Design review of an antibody Fv against a MoaD/ThiS family protein

The target was a MoaD/ThiS family protein from Chloroflexota, possibly a single domain of a longer chain.

Target sequence: MGTKANVATVHIPAHWRDLAGGRETIEVSGNTLQRVLEGIAREAPELGAILMDGSTLRGEVAIAIDSEVTENDPLQPVPEGAEIFLIPAIAGGS

Starting Fv, heavy-chain and light-chain variable domains: VH: QVQLVQSGAEVKKPGASVKVSCKASGYTSTSKSFNWMRQAPGQGLEWMGWISVYLGITKYADKFQGRVTFTLDTSISTAYMELSRLRSDDTAVYYCARHGKGTRAFAYWGQGTLVTVSS VL: DVVMTQSPLSLPVTLGQPASISCRSSQSVSLRSGVTYLHWYLQKPGQSPQLLIYKVSNRYSGVPDRFSGSGSGTDFTLKISRVEAEDVGVYYCMQGHQFPRTFGQGTKLEIK

Here is the predicted structure of the unmutated complex.
Amino acid sequence: MGTKANVATVHIPAHWRDLAGGRETIEVSGNTLQRVLEGIAREAPELGAILMDGSTLRGEVAIAIDSEVTENDPLQPVPEGAEIFLIPAIAGGS
Amino acid sequence: QVQLVQSGAEVKKPGASVKVSCKASGYTSTSKSFNWMRQAPGQGLEWMGWISVYLGITKYADKFQGRVTFTLDTSISTAYMELSRLRSDDTAVYYCARHGKGTRAFAYWGQGTLVTVSS
Amino acid sequence: DVVMTQSPLSLPVTLGQPASISCRSSQSVSLRSGVTYLHWYLQKPGQSPQLLIYKVSNRYSGVPDRFSGSGSGTDFTLKISRVEAEDVGVYYCMQGHQFPRTFGQGTKLEIK
């Protein structure tokens, strides 16, 4: 199974929307968090640059999937139709 | 097997505020988000907005922006909706609801709270 | 906003006969994967809405198999193969594709 990648809706906070052509949301394919991040970078390269340090999510950014904040595990499953929220997180541990 | 239990009916005068509570119980995590809808008498359903349990992220429908506030008390698994500067056309049954997993559909609904605004 | 338009708004039906309710969206409610976030609810008299059908054709847990959903593009249909007394109430379609979530006007089903 798994002949198609899941598609998620990525919700972009207002102050980052100009990095995605003014869009409030983008649709991105990927079955894992890493694949979704790669999809964001392809769909909105300037937004991708804000979110990622190389190939990994920057520590200043949090991601919520279906109202649950993730542990930022690259292999975190992303279910079909997931609603993903990009969150500017306050730096400093946890 | 999620249950959502809302606070009781309220009667308010124009210009006042109302705060409706929605307590979640059951097996599913208390980290889920809450959605709020309303239904004026004899009318259809209208989405008012959404609050995420984590980081307090809120999203309000445009027509309620500036008048509605969603809050959470995660220690008692309770969401709150406060609507201010009430008018007679705010008379409605207010519902909280949660999505079913992976569906974007409201699988779990509170029993509704009638708020009556009359002068 | 996505406008959801139902027809008919009033639906008197004889017990045991089929019923059909139409819902049309003002724009696509599908992701590019093809998954379509069109849902149906029943609000029985004096009750909260309850989910019947999600994502066009999937019956929610406990929903009898006489309820079925279909459709594509912007046109969707809820069917009841044989109406029973417990089916009385107002049926709403809703789109979950985007925010705000939006509902149709409702279809009141009555036994006649």
């Amino acid at each position: 199974m798994g002949t198609k990648a899941n598609v998620a809706t990525v919700h972009i906070p207002a102050h980052w929307r100009d990095l995605a052509g003014g869009r409030e949301t983008i649709e991105v394919s990927g079955n894992t968090l890493q694949r979704v991040l790669e999809g964001i970078a392809r769909e909105a390269p300037e937004l991708g640059a804000i979110l990622m340090d190389g190939s990994t999510l920057r520590g200043e950014v949090a991601i919520a999937i279906d109202s649950e904040v993730t542990e930022n595990d690259p292999l975190q499953p992303v279910p079909e139709g997931a609603e993903i929220f990009l969150i500017p997180a306050i730096a400093g541990g946890s | 097997q999620v249950q959502l239990v809302q606070s009781g009916a309220e009667v308010k005068k124009p210009g006042a505020s109302v705060k409706v509570s929605c307590k979640a119980s059951g097996y599913t995590s208390t980290s889920k988000s809450f959605n709020w809808m309303r239904q004026a008498p004899g009318q259809g359903l209208e989405w008012m907005g959404w609050i995420s349990v984590y980081l307090g992220i809120t999203k309000y429908a445009d027509k309620f922006q500036g008048r509605v506030t969603f809050t959470l008390d995660t220690s008692i698994s309770t969401a709150y909706m406060e609507l201010s500067r009430l008018r007679s056309d705010d008379t409605a049954v207010y519902y909280c609801a949660r999505h079913g997993k992976g569906t974007r559909a409201f699988a779990y609904w509170g029993q509704g709270t009638l708020v009556t605004v009359s002068s | 906003d996505v406008v959801m338009t139902q027809s008919p708004l009033s639906l008197p039906v004889t017990l045991g006969q089929p019923a059909s309710i139409s819902c049309r969206s003002s724009q696509s409610v599908s992701l590019r994967s093809g998954v379509t976030y069109l849902h149906w609810y029943l609000q029985k008299p004096g009750q909260s809405p309850q989910l019947l059908i999600y994502k066009v054709s999937n019956r929610y847990s406990g929903v009898p198999d006489r309820f079925s959903g279909s459709g594509s593009g912007t046109d969707f249909t809820l069917k009841i193969s044989r109406v029973e007394a417990e089916d009385v109430g107002v049926y709403y379609c809703m789109q979950g594709h985007q925010f705000p979530r939006t509902f149709g006007q409702g279809t009141k089903l009555e036994i006649k």

The site combined strands and loops. The target's strands presented hydrophobic side chains at V7, F85 and I87 and polar ones at T9, H11, E27 and E83, while its loops supplied the stretch from D66 to V69, along with E80 and G81. Residues are numbered sequentially along each chain, without an antibody numbering scheme. All structures and binding outcomes here were computed, and none was measured.

In the starting model, heavy-chain CDR-H2 covered target V69, F85 and I87, and light-chain CDR-L1 lay across target V7, E27 and E80. Heavy-chain R104 and light-chain R101 formed salt bridges with target E83. Each design made one substitution in the baseline, meaning the best design up to that point, and was compared with it.

1. Swapped into the starting Fv, S to G at heavy-chain position 31 impaired predicted binding. The CDR-H1 serine had only grazed target S67 and E68, and the glycine variant could not be placed reliably on the target. So slight a contact hardly explained the loss, although glycine's extra backbone freedom may have unsettled the loop. The serine stayed.

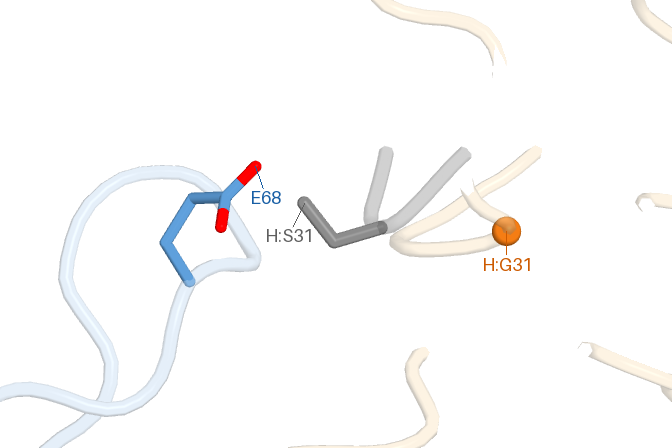
S to G at heavy-chain position 31, laid onto the earlier pose near target E68, with the old side chain in gray, the new residue in orange and the target's residues in blue. Each close-up shows one of several predicted models, with close polar atoms joined by dashes; some don't hold up in repeat predictions, and the text doesn't count them.

2. With L to G at heavy-chain position 55, the modelled grip on the target was looser than before. This CDR-H2 leucine had rested against target V69 and I87, and with glycine no dependable binding arrangement emerged. Removing the side chain altogether probably gave up hydrophobic contact and made the loop more flexible, with nothing in return. The baseline was unchanged.

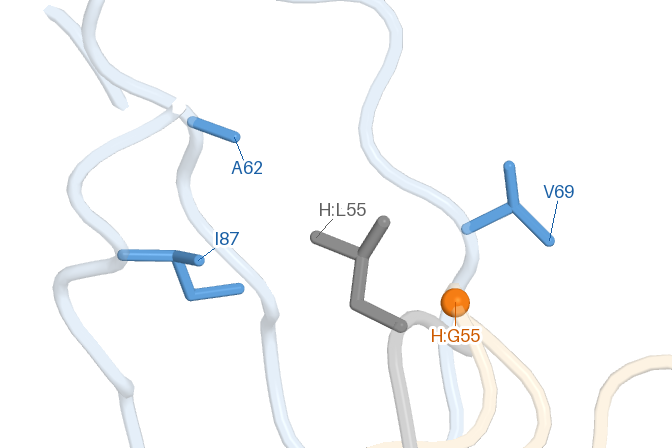
L to G at heavy-chain position 55, with target A62, V69 and I87.

3. The design with S to M at heavy-chain position 52 showed improved predicted binding. Serine, in CDR-H2, had just reached target S67, whereas methionine lay against target A64, S67 and F85. Its long, flexible, nonpolar side chain appeared to fill space between the target's loop and strands that serine had left open. This design became the baseline.

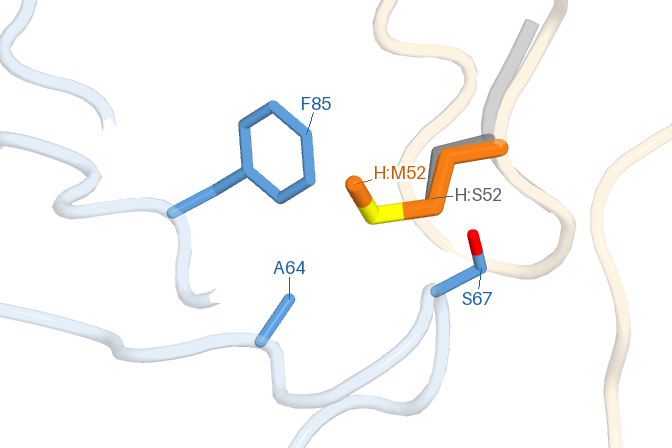
S to M at heavy-chain position 52, with target A64, S67 and F85.

4. Following S to N at heavy-chain position 33, the Fv was expected to bind about as tightly as the baseline. The CDR-H1 serine had formed a hydrogen bond with target S67, and asparagine did the same. A hydroxyl and an amide can each donate or accept such a bond, which probably made them interchangeable here. The substitution was not carried forward.

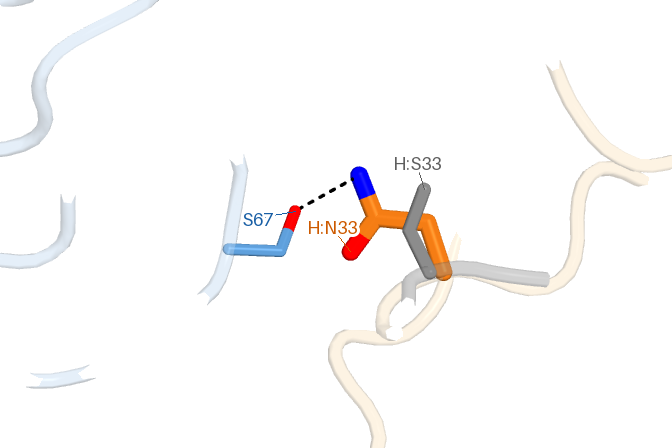
S to N at heavy-chain position 33, with target S67.

5. As for V to H at heavy-chain position 53, the design was predicted to bind much like the baseline. The CDR-H2 valine had made no lasting contact with the target, and histidine merely brushed target S67. The position seemed too peripheral for the larger, more polar side chain to add anything, and valine was retained.

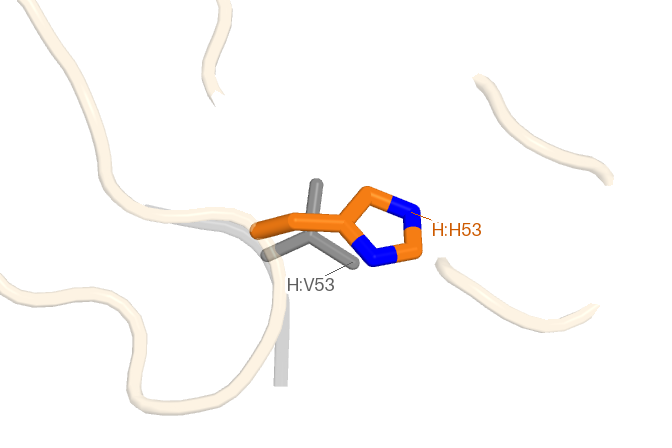
V to H at heavy-chain position 53, with no target residue close enough to be drawn.

6. Introduced into the baseline, Y to D at light-chain position 37 severely impaired computed binding. The CDR-L1 tyrosine had made light contact with target E80 and G81, and the aspartate variant gave no trustworthy model of the complex. The substitution removed an aromatic ring and put a negative charge near an acidic part of the target, and either could have contributed. It was set aside.

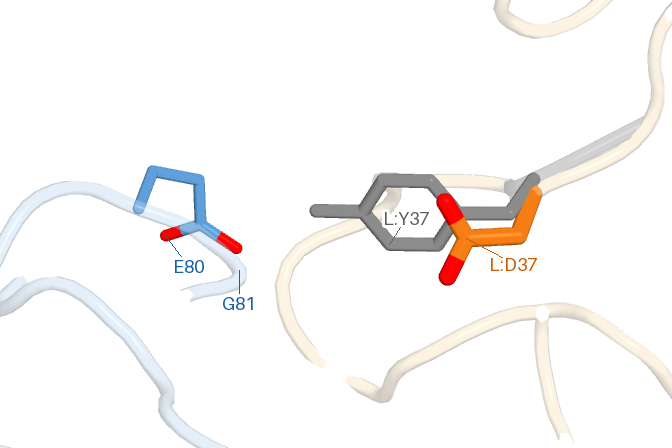
Y to D at light-chain position 37, laid onto the earlier pose, with target E80 and G81.

7. With W to N at heavy-chain position 50, the predicted grip was far looser than before. The CDR-H2 tryptophan had pressed against target F85, and with asparagine the Fv's placement became uncertain. A small polar amide presumably could not replace the broad indole surface against a phenyl ring, and the tryptophan may also have supported the neighbouring binder loops. Tryptophan was kept.

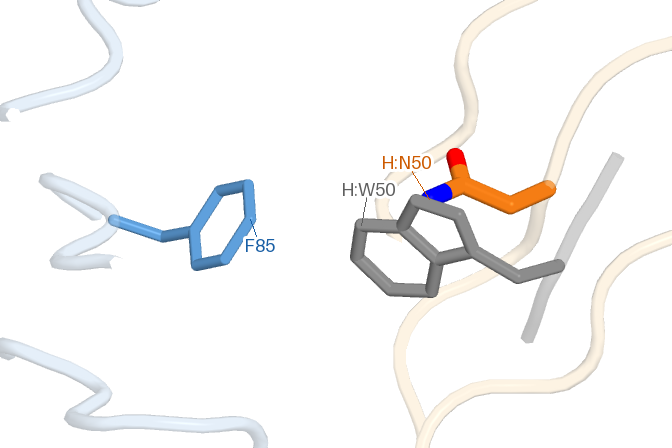
W to N at heavy-chain position 50, with target F85.

8. The design with T to H at heavy-chain position 30 showed essentially unchanged predicted binding. In the baseline, this CDR-H1 threonine had formed a hydrogen bond with target E68. Histidine found no steady partner, and heavy-chain M52 also lost its contact with target F85. The contacts did not explain why these losses were tolerated, although hydrogen bonds at an interface's edge often add little because water competes for them. The baseline stood.

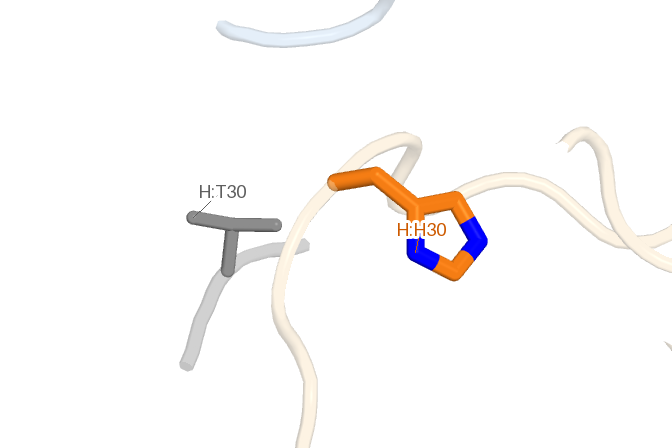
T to H at heavy-chain position 30, with the old binder laid onto the new pose and no target residue near enough to be drawn.

9. Following S to A at light-chain position 33, the Fv was expected to bind much less tightly. The CDR-L1 serine had sat against target V7 and formed a hydrogen bond with target E80, while the alanine variant had no reliable bound arrangement. Alanine differs from serine only in lacking the hydroxyl, so the bond to the glutamate was the likeliest thing missed. Serine remained.

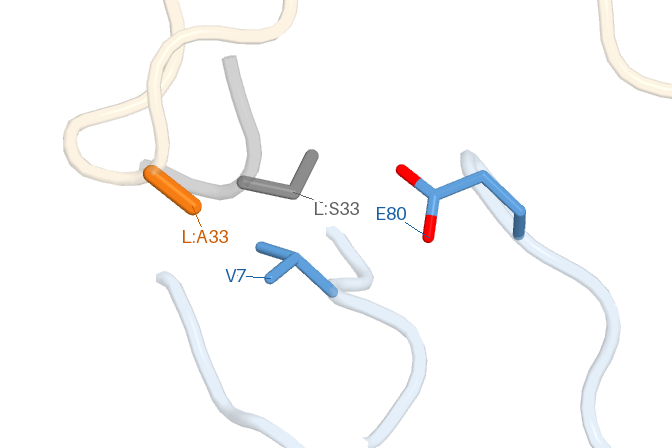
S to A at light-chain position 33, with target V7 and E80.

10. In the case of L to K at heavy-chain position 55, the design was predicted to bind far more tightly. Leucine had leaned on target V69 in the baseline, whereas lysine only skimmed A89, G93 and S94 in the target's C-terminal tail. These faint contacts did not account for so large a gain. One possibility was that a long side chain with a positive tip suited this exposed edge of an acidic target, though lysine showed no salt bridge. The design became the baseline, now carrying heavy-chain M52 and K55.

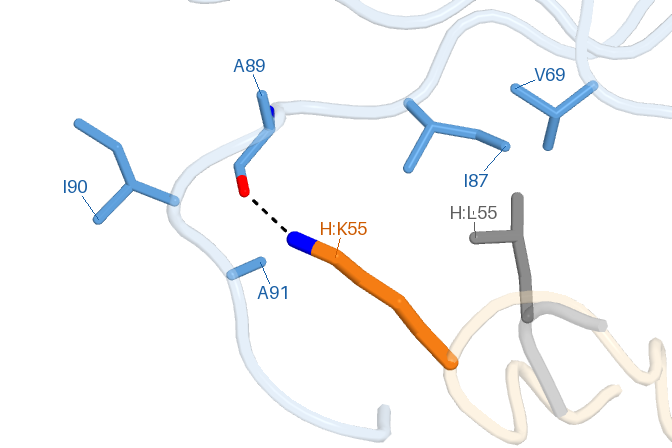
L to K at heavy-chain position 55, with target V69, I87, A89, I90 and A91.

11. Swapped into the baseline, H to R at heavy-chain position 99 weakened predicted binding. The CDR-H3 histidine had no persistent target contact, while arginine formed salt bridges with target D66 and E83, so the contacts alone would have suggested a gain. The cost of burying a bulky charged group may have outweighed them, particularly as target E83 had arginine partners from the start. Histidine stayed.

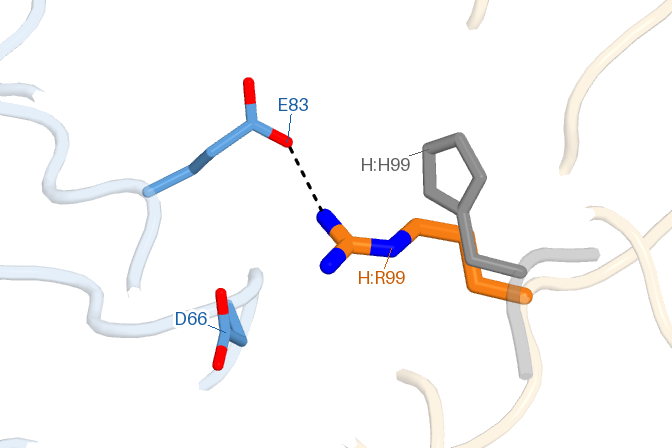
H to R at heavy-chain position 99, with target D66 and E83.

12. With S to D at heavy-chain position 31, the modelled grip was neither appreciably tighter nor looser. A glancing contact between serine and target E68 gave way to an equally faint one between aspartate and target S67. Taken with design 1, this suggested that the position cared less about a particular contact than about avoiding glycine's flexibility. The substitution was not adopted.

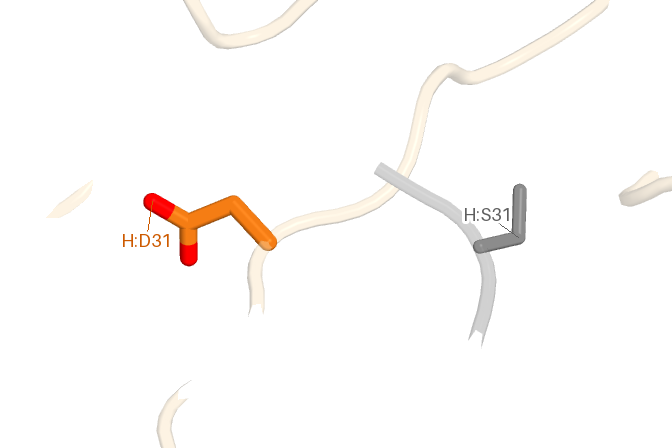
S to D at heavy-chain position 31, with the old binder laid onto the new pose and no target residue within drawing range.

13. The design with G to D at heavy-chain position 56 showed reduced predicted binding. Neither residue made a sustained contact with the target, so the contacts offered no explanation. The CDR-H2 turn may have needed a backbone shape that glycine adopts easily, or the added negative charge may have been unfavorable near an acidic target. Glycine was retained.

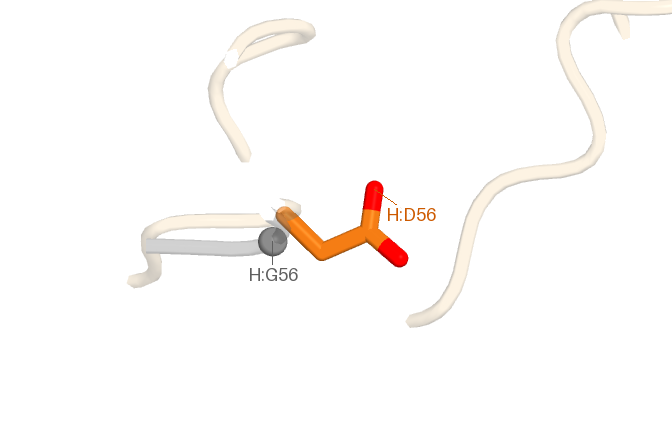
G to D at heavy-chain position 56, with no target residue close enough to be shown.

14. Following K to Y at heavy-chain position 55, the Fv was expected to bind less tightly. Lysine's light contacts with target A89, G93 and S94 were replaced by tyrosine lying against target I87, while neighbouring heavy-chain Y54 lost its own contact with that isoleucine. The new ring therefore seemed to displace an existing interaction while giving up the positive charge. Lysine stayed in the baseline.

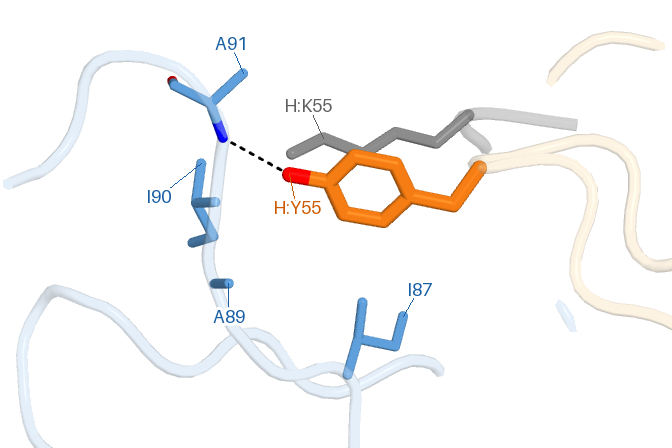
K to Y at heavy-chain position 55, with target I87, A89, I90 and A91.

15. As for M to N at heavy-chain position 52, the design was predicted to bind more loosely. Asparagine kept the contact with target S67 and added a hydrogen bond to the backbone of target D66, but lacked methionine's close fit against target A64 and F85. In agreement with design 3, nonpolar reach appeared to be worth more here than a short polar group. Methionine was kept.

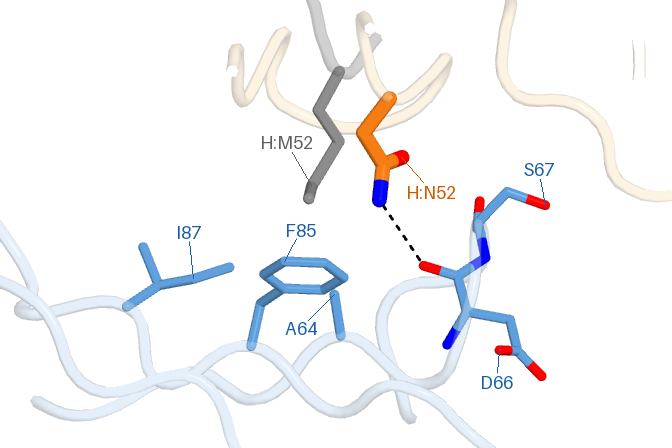
M to N at heavy-chain position 52, with target A64, D66, S67, F85 and I87.

16. Placed in the baseline, Y to F at light-chain position 37 boosted predicted binding. Tyrosine had made only marginal contact with target E80 and G81, whereas phenylalanine settled against G81. Glycine leaves the backbone accessible to a flat ring, and losing the hydroxyl may have let the ring approach more closely. Together with design 6, this pointed to the ring as the useful part of the tyrosine. The design became the baseline, adding light-chain F37 to heavy-chain M52 and K55.

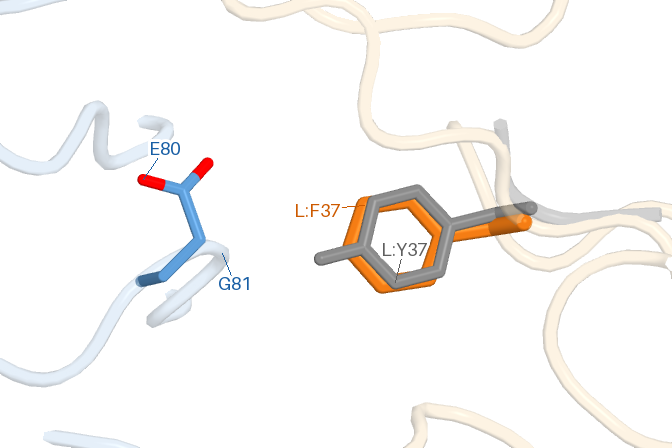
Y to F at light-chain position 37, with target E80 and G81.

17. With V to H at light-chain position 35, the computed grip was looser than before. Both side chains lay against target E80 from CDR-L1, so the contacts did not distinguish them. Histidine is mostly uncharged at neutral pH and formed no salt bridge with the glutamate, and its larger ring may have fitted less well than compact valine. The baseline was unchanged.

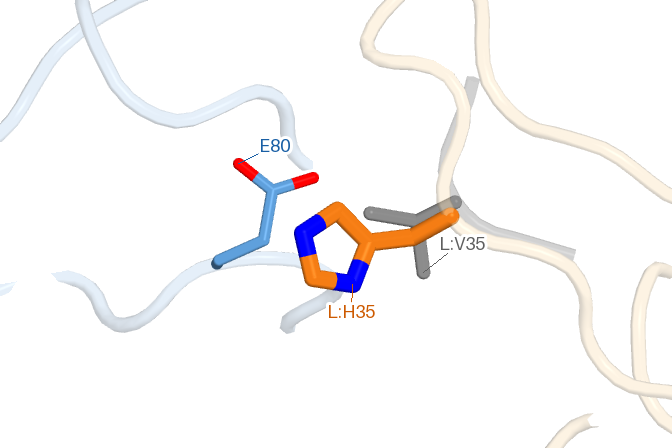
V to H at light-chain position 35, with target E80.

18. The design with Y to F at heavy-chain position 54 showed about the same predicted binding. Either CDR-H2 ring nestled against target A62, V69 and I87. These nonpolar side chains offered no partner for a hydroxyl, which probably explained why removing it mattered little. Tyrosine was retained.

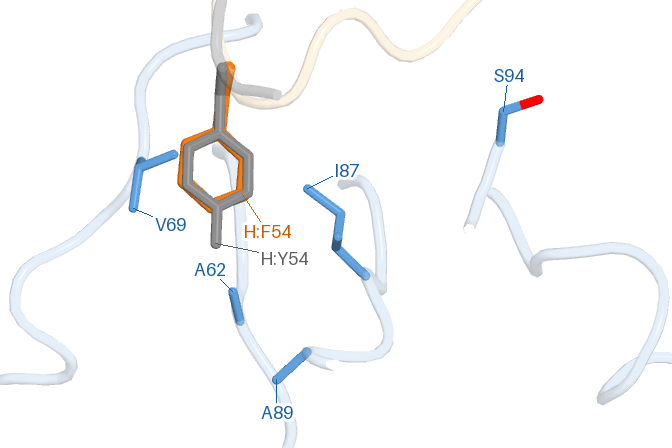
Y to F at heavy-chain position 54, with target A62, V69, I87, A89 and S94.

Design 16 was the best overall, with a confidently modelled interface and predicted binding far better than that of the starting Fv. It carried S to M at heavy-chain position 52, L to K at heavy-chain position 55 and Y to F at light-chain position 37.

Final sequences: VH: QVQLVQSGAEVKKPGASVKVSCKASGYTSTSKSFNWMRQAPGQGLEWMGWIMVYKGITKYADKFQGRVTFTLDTSISTAYMELSRLRSDDTAVYYCARHGKGTRAFAYWGQGTLVTVSS VL: DVVMTQSPLSLPVTLGQPASISCRSSQSVSLRSGVTFLHWYLQKPGQSPQLLIYKVSNRYSGVPDRFSGSGSGTDFTLKISRVEAEDVGVYYCMQGHQFPRTFGQGTKLEIK

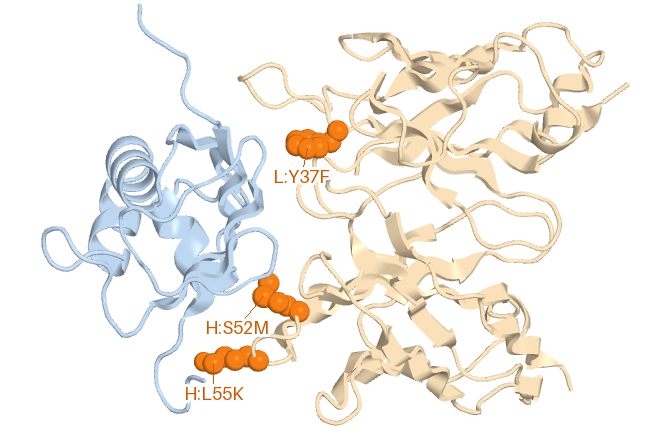
The whole final complex, with the target in pale blue, the binder in pale orange and the side chains that differ from the start as orange spheres.

Over the target's hydrophobic strand residues, the predictions favored large nonpolar side chains: heavy-chain W50 against target F85, heavy-chain M52 reaching target A64 and F85, and either tyrosine or phenylalanine at heavy-chain position 54 over target A62, V69 and I87. Beside the target's tail, lysine was the preferred residue among those tried at heavy-chain position 55. Serine or asparagine at heavy-chain position 33 served about equally as a hydrogen-bond partner for target S67.

Around target E80 and G81, the predictions favored the hydroxyl of light-chain S33, the compact side chain of light-chain V35 and the plain aromatic ring of light-chain F37. Other contacts were present in both the starting and final models but were never tested by substitution. Heavy-chain R104 and light-chain R101 paired with target E83, heavy-chain I57 met target I87, light-chain L31 and R32 covered target V7 and E27, and light-chain F99 lay against target H11 and E83.

The predictions disfavored short polar residues at heavy-chain positions 50 and 52, glycine at heavy-chain positions 31 and 55, and aspartate at heavy-chain position 56 or light-chain position 37. They also went against alanine at light-chain position 33, histidine at light-chain position 35, a competing ring at heavy-chain position 55 and, despite its salt bridges to this acidic target, arginine at heavy-chain position 99.